Client: The target is a DUF4890 domain-containing protein from Echinicola: MAVTVLSVNAQQRGNRENMTPEKMAERMTEKMTEDLKLDEAQKQEVYDLNLESANKRTEMMAKEQTDKKAARENMKADQEAHEAKLKEILTNDQFVKWEEIQKEQREKMKDRRGGGGRPQ

The starting minibinder is: SGLELIEDLARFYMKKLEENRDSDEADDIFLKFDNLLYDIYISNPDIFYDDVKRIYREVKKVYLQ

Folding the sequences together gives this model.
């Protein structure tokens, strides 16, 4: 009983659904669609690609790694493969835009670390 | 140091998550953190995998609150 009432109110006040690989892929694909103006075919292909990457990341974070250096190299290789497949799905202009967005996000976060907010 | 970088990133994102607990923005905030942490880890050999996992779990705990 308390679970039922708390579940409704807790969704607004507290506990959040876990970030499953499916949810990660949905949110990322939604943002990329907005940023890059993906058509429906691209959206489906990007979703499938993002889900593959989300599954790999979730698996890596859950596993105990006996060879930590190999784990980093595998993650790096997975990122490179993801980017190569993305380049095949996107137009040249969309891919350049995507790269610009990634670069800006990394730079913005470095500024936030140093200054704690938006630069202005 | 690389560890200081991801610890600072985590503190910043945990604050943003707390400020946005009641909004859909929290999902996007956590996703941005996850992507940046991943990028930083693979690019910085000074960062240990166990530290990345610990920091990820700390931020995820705040996200799920």
């Amino acid at each position: 009983m308390a679970v039922t009432v708390l579940s409704v109110n807790a969704q607004q006040r507290g506990n959040r659904e876990n970030m499953t690989p499916e949810k990660m892929a949905e949110r990322m694909t939604e943002k990329m669609t907005e940023d890059l103006k993906l058509d429906e075919a691209q959206k489906q292909e990007v979703y499938d690609l993002n889900l593959e990457s989300a599954n790999k990341r979730t698996e890596m974070m859950a596993k105990e790694q006996t060879d930590k250096k190999a784990a980093r190299e595998n993650m790096k290789a997975d990122q490179e493969a993801h980017e190569a497949k993305l380049k095949e799905i996107l137009t040249n202009d969309q891919f350049v835009k995507w790269e610009e967005i990634q670069k800006e996000q990394r730079e913005k976060m470095k500024d936030r670390r140093g200054g704690g907010g938006r630069p202005q | 140091s690389g560890l200081e970088l991801i610890e600072d990133l985590a503190r910043f994102y945990m604050k943003k998550l707390e400020e946005n607990r009641d909004s859909d923005e929290a999902d996007d905030i956590f996703l941005k953190f996850d992507n940046l942490l991943y990028d930083i880890y693979i690019s910085n050999p000074d960062i240990f995998y166990d530290d990345v996992k610990r920091i990820y779990r700390e931020v995820k705990k705040v996200y799920l609150q």

Consultant: All structures and effects on binding here are predicted, not measured.

Client: Binder D24 grazes target R27, and binder I47's backbone hydrogen-bonds to target R72. True or false: D24Y with I47Y strengthens binding.

Consultant: False; predicted binding weakens. Y24 lies against R27 and hydrogen-bonds to it, but Y47 holds no steady contact, so losing the loop's link to R72 may outweigh that gain.

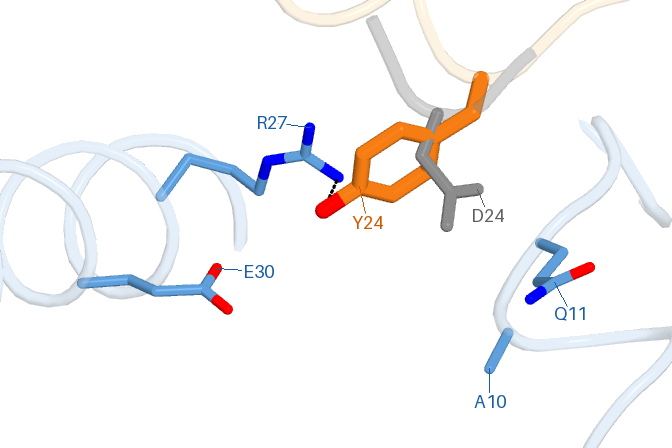
D24Y near target R27 and E30, with the old side chain gray, the new orange and target residues blue. Here and below, any dashes link polar atoms that lie close in one sampled model; a bond that most other predictions lack is treated as absent in the text.

Client: D8 skims target R113, while L31, in helix 2, nestles against target M24, R27 and M28. Is binding gained or reduced with D8L and L31E?

Consultant: Sharply reduced, in the prediction. No reliable pose emerges, plausibly because burying a charge among methionines is costly.

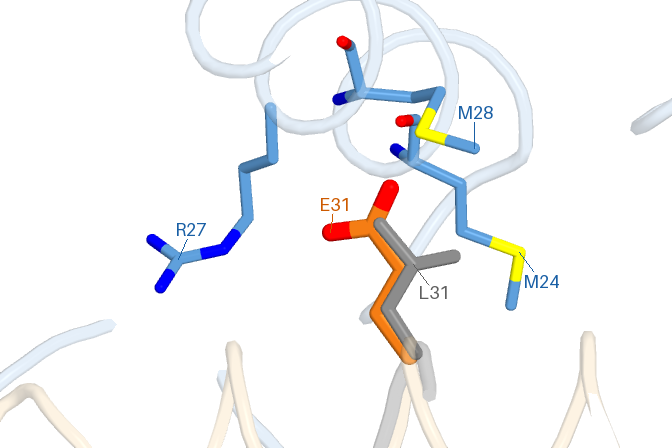
L31E beside target M24, R27 and M28.

Client: D27 salt-bridges target K23; Y49, in helix 3, contacts target M60, Q65, K68 and M75. How does D27K with Y49E fare against the running best?

Consultant: It is predicted to fare far worse. Without a dependable pose, I can only infer that lysine repels K23 and glutamate sacrifices aromatic packing.

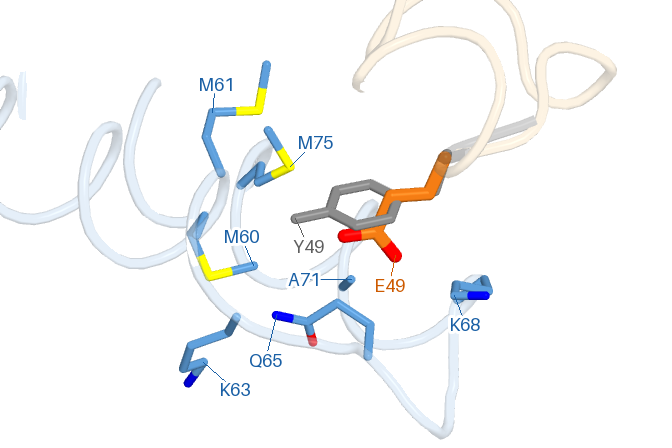
Y49E laid onto the earlier pose, near target M60, Q65, K68 and M75.

Client: D28 salt-bridges target R27, and Y41 rests on target R72 and M75. True or false: D28G with Y41W would outperform the running best.

Consultant: False, it is expected to underperform. W41 additionally reaches target M60 and A71, but glycine forfeits the salt bridge and may loosen helix 2.

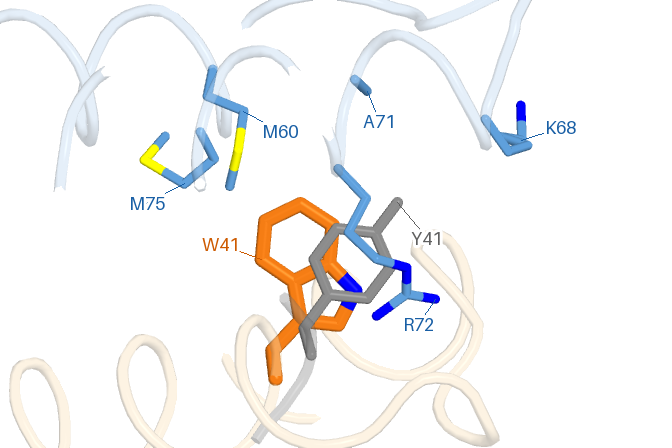
Y41W among target M60, A71, R72 and M75.

Client: Y38 touches target R57 and Q79 and hydrogen-bonds to M75's backbone; K53 salt-bridges target E64. True or false: Y38F with K53Q strengthens binding.

Consultant: False; predicted binding is essentially unchanged. F38 meets target R57, M61 and M75, while Q53 bonds to the target backbone at M61 and K63, perhaps offsetting the lost polar contacts.

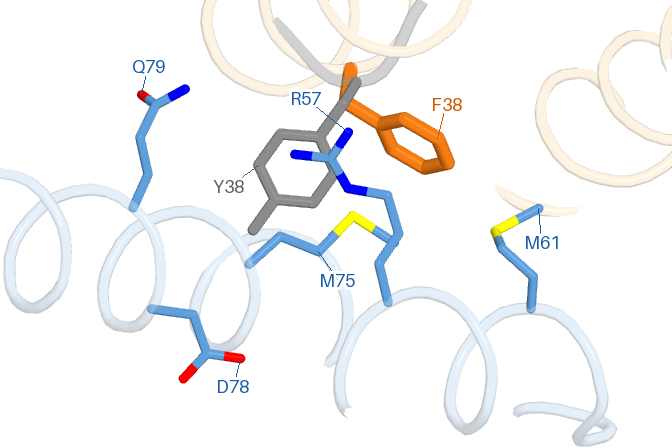
Y38F beside target R57, M61 and M75.

Client: D27 pairs with target K23, and L64 shares a backbone hydrogen bond with target R16. Is binding gained or reduced with D27Y and L64I?

Consultant: Predicted binding is reduced. Y27 spreads over target N18, M19, K23 and R27, while I64 only brushes R16. The added packing apparently cannot replace those polar links.

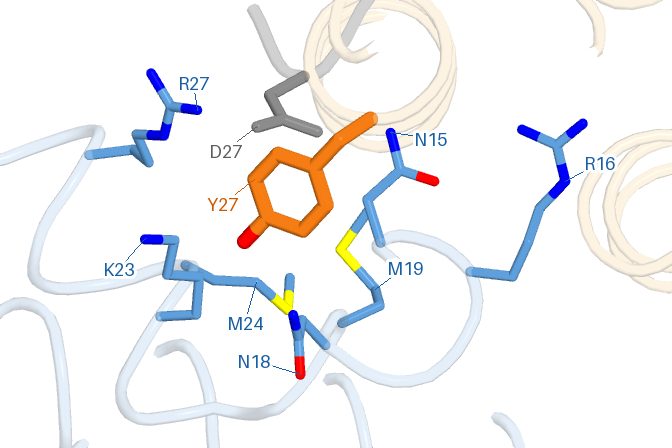
D27Y among target N18, M19, K23 and R27.

Client: Loop residue P45 grazes target R72; Y63 lies against target R16 and M19 and hydrogen-bonds to K23. How does P45Y with Y63I fare?

Consultant: Worse, as modelled. Y45 engages target R72 and K76, but I63 makes little contact, suggesting the ring at 63 matters more.

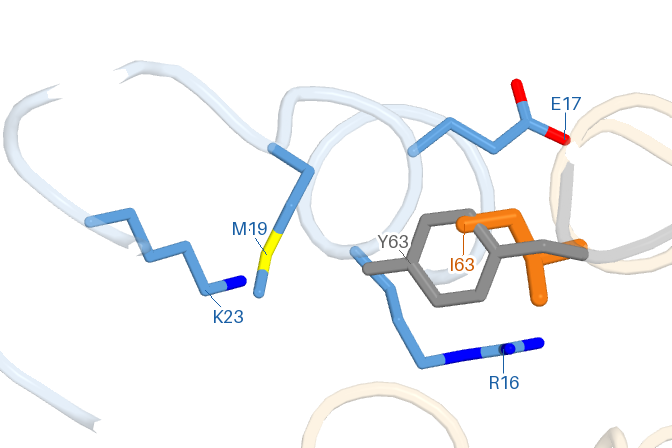
Y63I near target R16, M19 and K23.

Client: Y49 contacts target M60, Q65, K68 and M75, while V52 scarcely reaches target M61. True or false: Y49W with V52F would outperform the running best.

Consultant: True, by a wide predicted margin, and both substitutions carry forward. W49 covers M60, Q65 and K68, and F52 presses against M61 and M75. Larger rings probably fill this methionine-rich surface better, though neither can be credited alone.

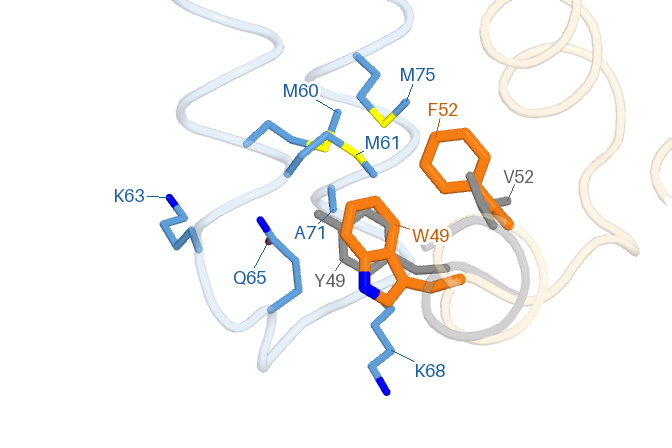
Y49W and V52F against target M60, M61, Q65, K68 and M75.

Client: Y38 now contacts target R57 and M75, and P45's backbone bonds to target R72. True or false: Y38F with P45E strengthens binding.

Consultant: False; modelled binding gets weaker. The pose changes, with F38 against target M24 and R57 and E45 lacking a steady partner. Proline may have been shaping the loop for R72.

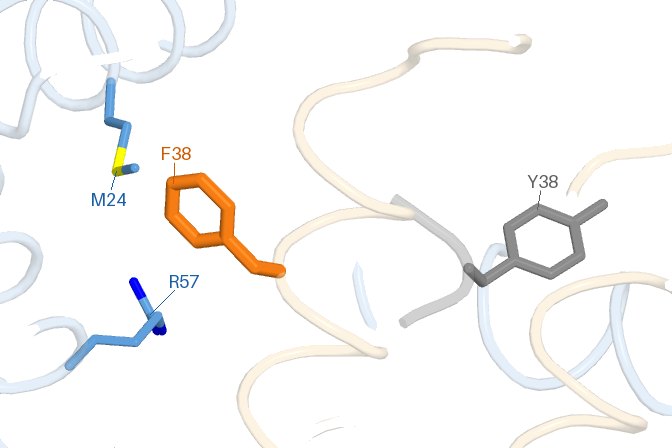
Y38F near target M24 and R57, with the old binder laid onto the new pose.

Client: Y13 now only brushes target M109, and P45 holds target R72. Is binding gained or reduced with Y13L and P45E?

Consultant: Greatly reduced, by prediction. L13 settles against M109, but E45 loses the R72 bond, and helix 2 loses links to target K23 and M28. P45E is again suspect, though not isolated.

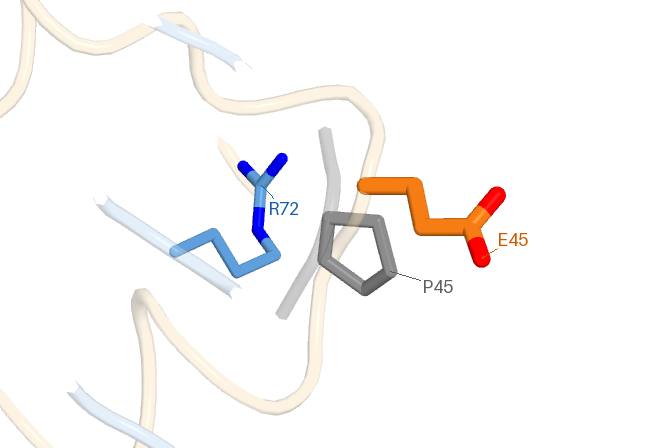
P45E beside target R72.

Client: F12, in helix 1, leans on target R112; D34, in helix 2, salt-bridges target R57. How does F12Y with D34F fare?

Consultant: It is predicted to fare better and becomes the running best. Y12 adds a hydrogen bond to R112, and F34 fits against target M24, R57 and M61. Binder D39 takes over pairing with R57, which may make exchanging charge for hydrophobic packing affordable.

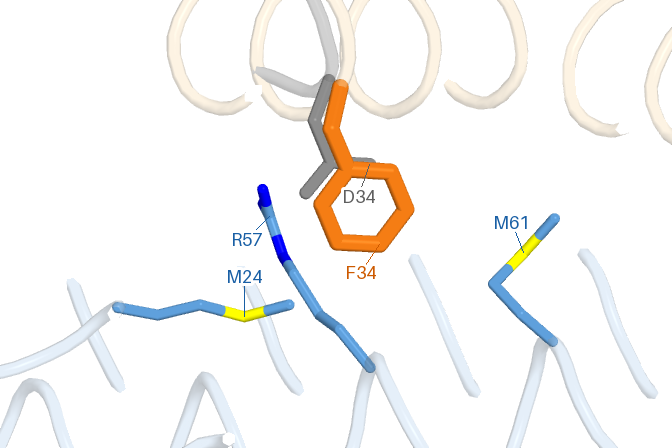
D34F among target M24, R57 and M61.

Client: D8 rests on target R113, and Y38 on target R57, M60, M61 and M75. True or false: D8S with Y38F would outperform the running best.

Consultant: False, the designs are expected to tie. S8 bonds to target R112's backbone and F38 keeps most of the packing, so the tyrosine hydroxyl looks dispensable here.

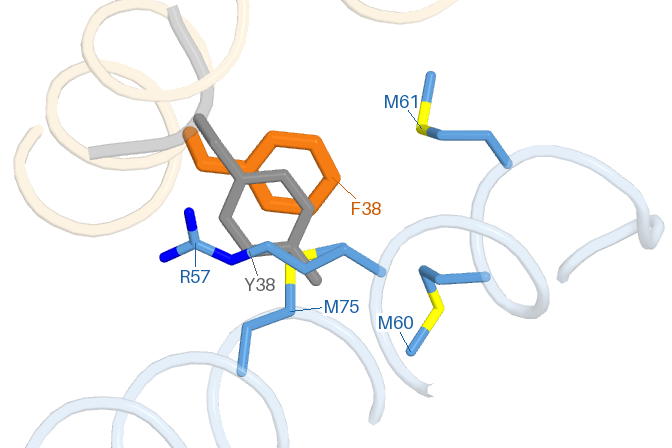
Y38F against target R57, M60, M61 and M75.

Client: S23 skims target R16, and D50 salt-bridges target K68. True or false: S23D with D50W strengthens binding.

Consultant: False; computed binding stays about level. D23 pairs with R16, but binder D27 loses its own bridge there, and W50 finds no lasting contact. Salt bridges seem merely redistributed.

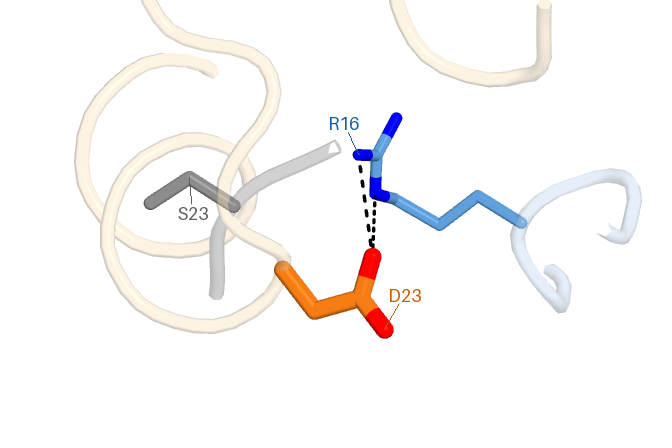
S23D beside target R16.

Client: R21's backbone bonds to target R16; Y41 touches target M75 and bonds to R72 through both backbone and side chain. Is binding gained or reduced with R21D and Y41W?

Consultant: Predicted binding drops steeply. D21 loses R16, and W41 keeps its packing but not the side-chain bond. Salt bridges to target R16 and R57 also vanish, probably compounding the damage.

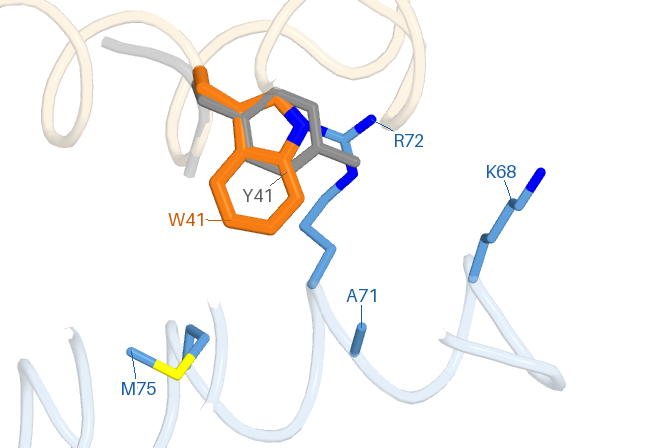
Y41W near target R72 and M75.

Client: D8 touches target R113, while D39 salt-bridges target R57 and hydrogen-bonds to Q79. How does D8S with D39Q fare?

Consultant: About equally, as modelled. Both new residues make only glancing contact, so the contacts don't explain the tie.

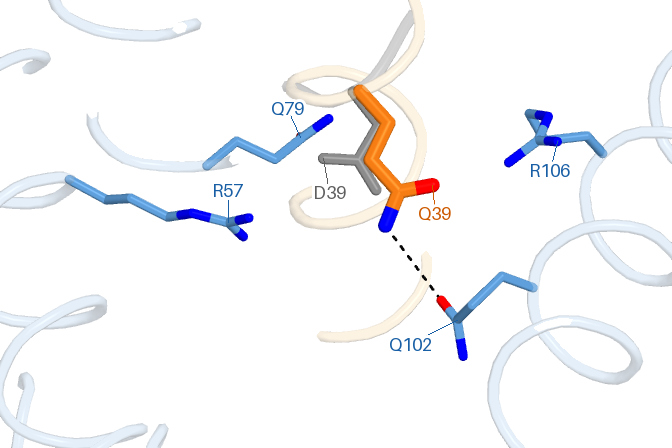
D39Q near target R57, Q79, Q102 and R106.

Client: K60 grazes target N18, and Y63 lies against target R16 and M19. True or false: K60S with Y63D would outperform the running best.

Consultant: False, it is predicted to fall far behind. S60 only skims R16; D63 salt-bridges it but gives up M19. As with isoleucine, the missing ring is a likely cause.

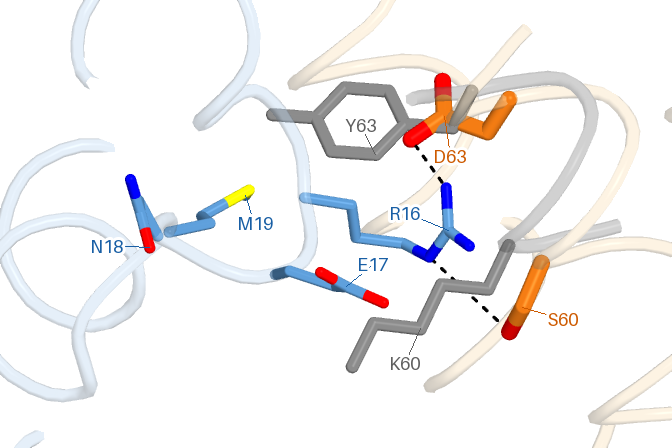
Y63D and K60S near target R16, N18 and M19.

Client: Which design is best overall, and what does this target want?

Consultant: The predicted best carries F12Y, D34F, Y49W and V52F: SGLELIEDLARYYMKKLEENRDSDEADDIFLKFFNLLYDIYISNPDIFWDDFKRIYREVKKVYLQ

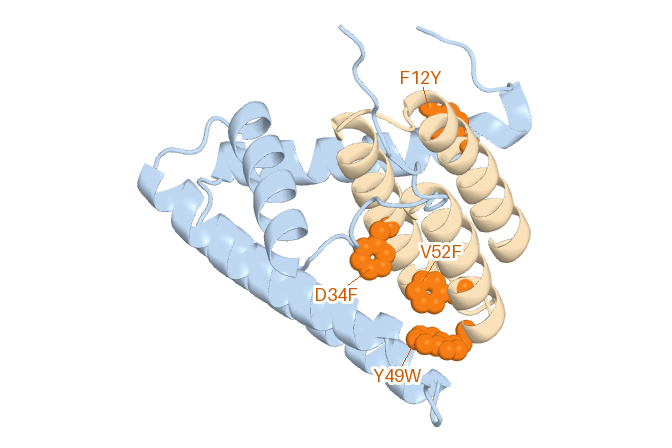
The final complex, with the target pale blue, the binder pale orange and substituted side chains as orange spheres.

Consultant: The predictions favor large hydrophobic side chains on helices 2 and 3: binder L31 and F34 around target M24, and aromatics at binder 38, 49 and 52 across target M60, M61 and M75. Around that core, they favor tyrosines at 12, 41 and 63 against target R112, R72 and R16, acidic D27 and D28 facing target K23 and R27, and the P45 and I47 loop holding R72.

They disfavor designs that put acids at binder 31, 45, 49 or 63, or add bulk while surrendering polar links, whereas positions 8, 23, 39 and 50 appear tolerant. Because the substitutions come in pairs, each single-position preference remains an inference.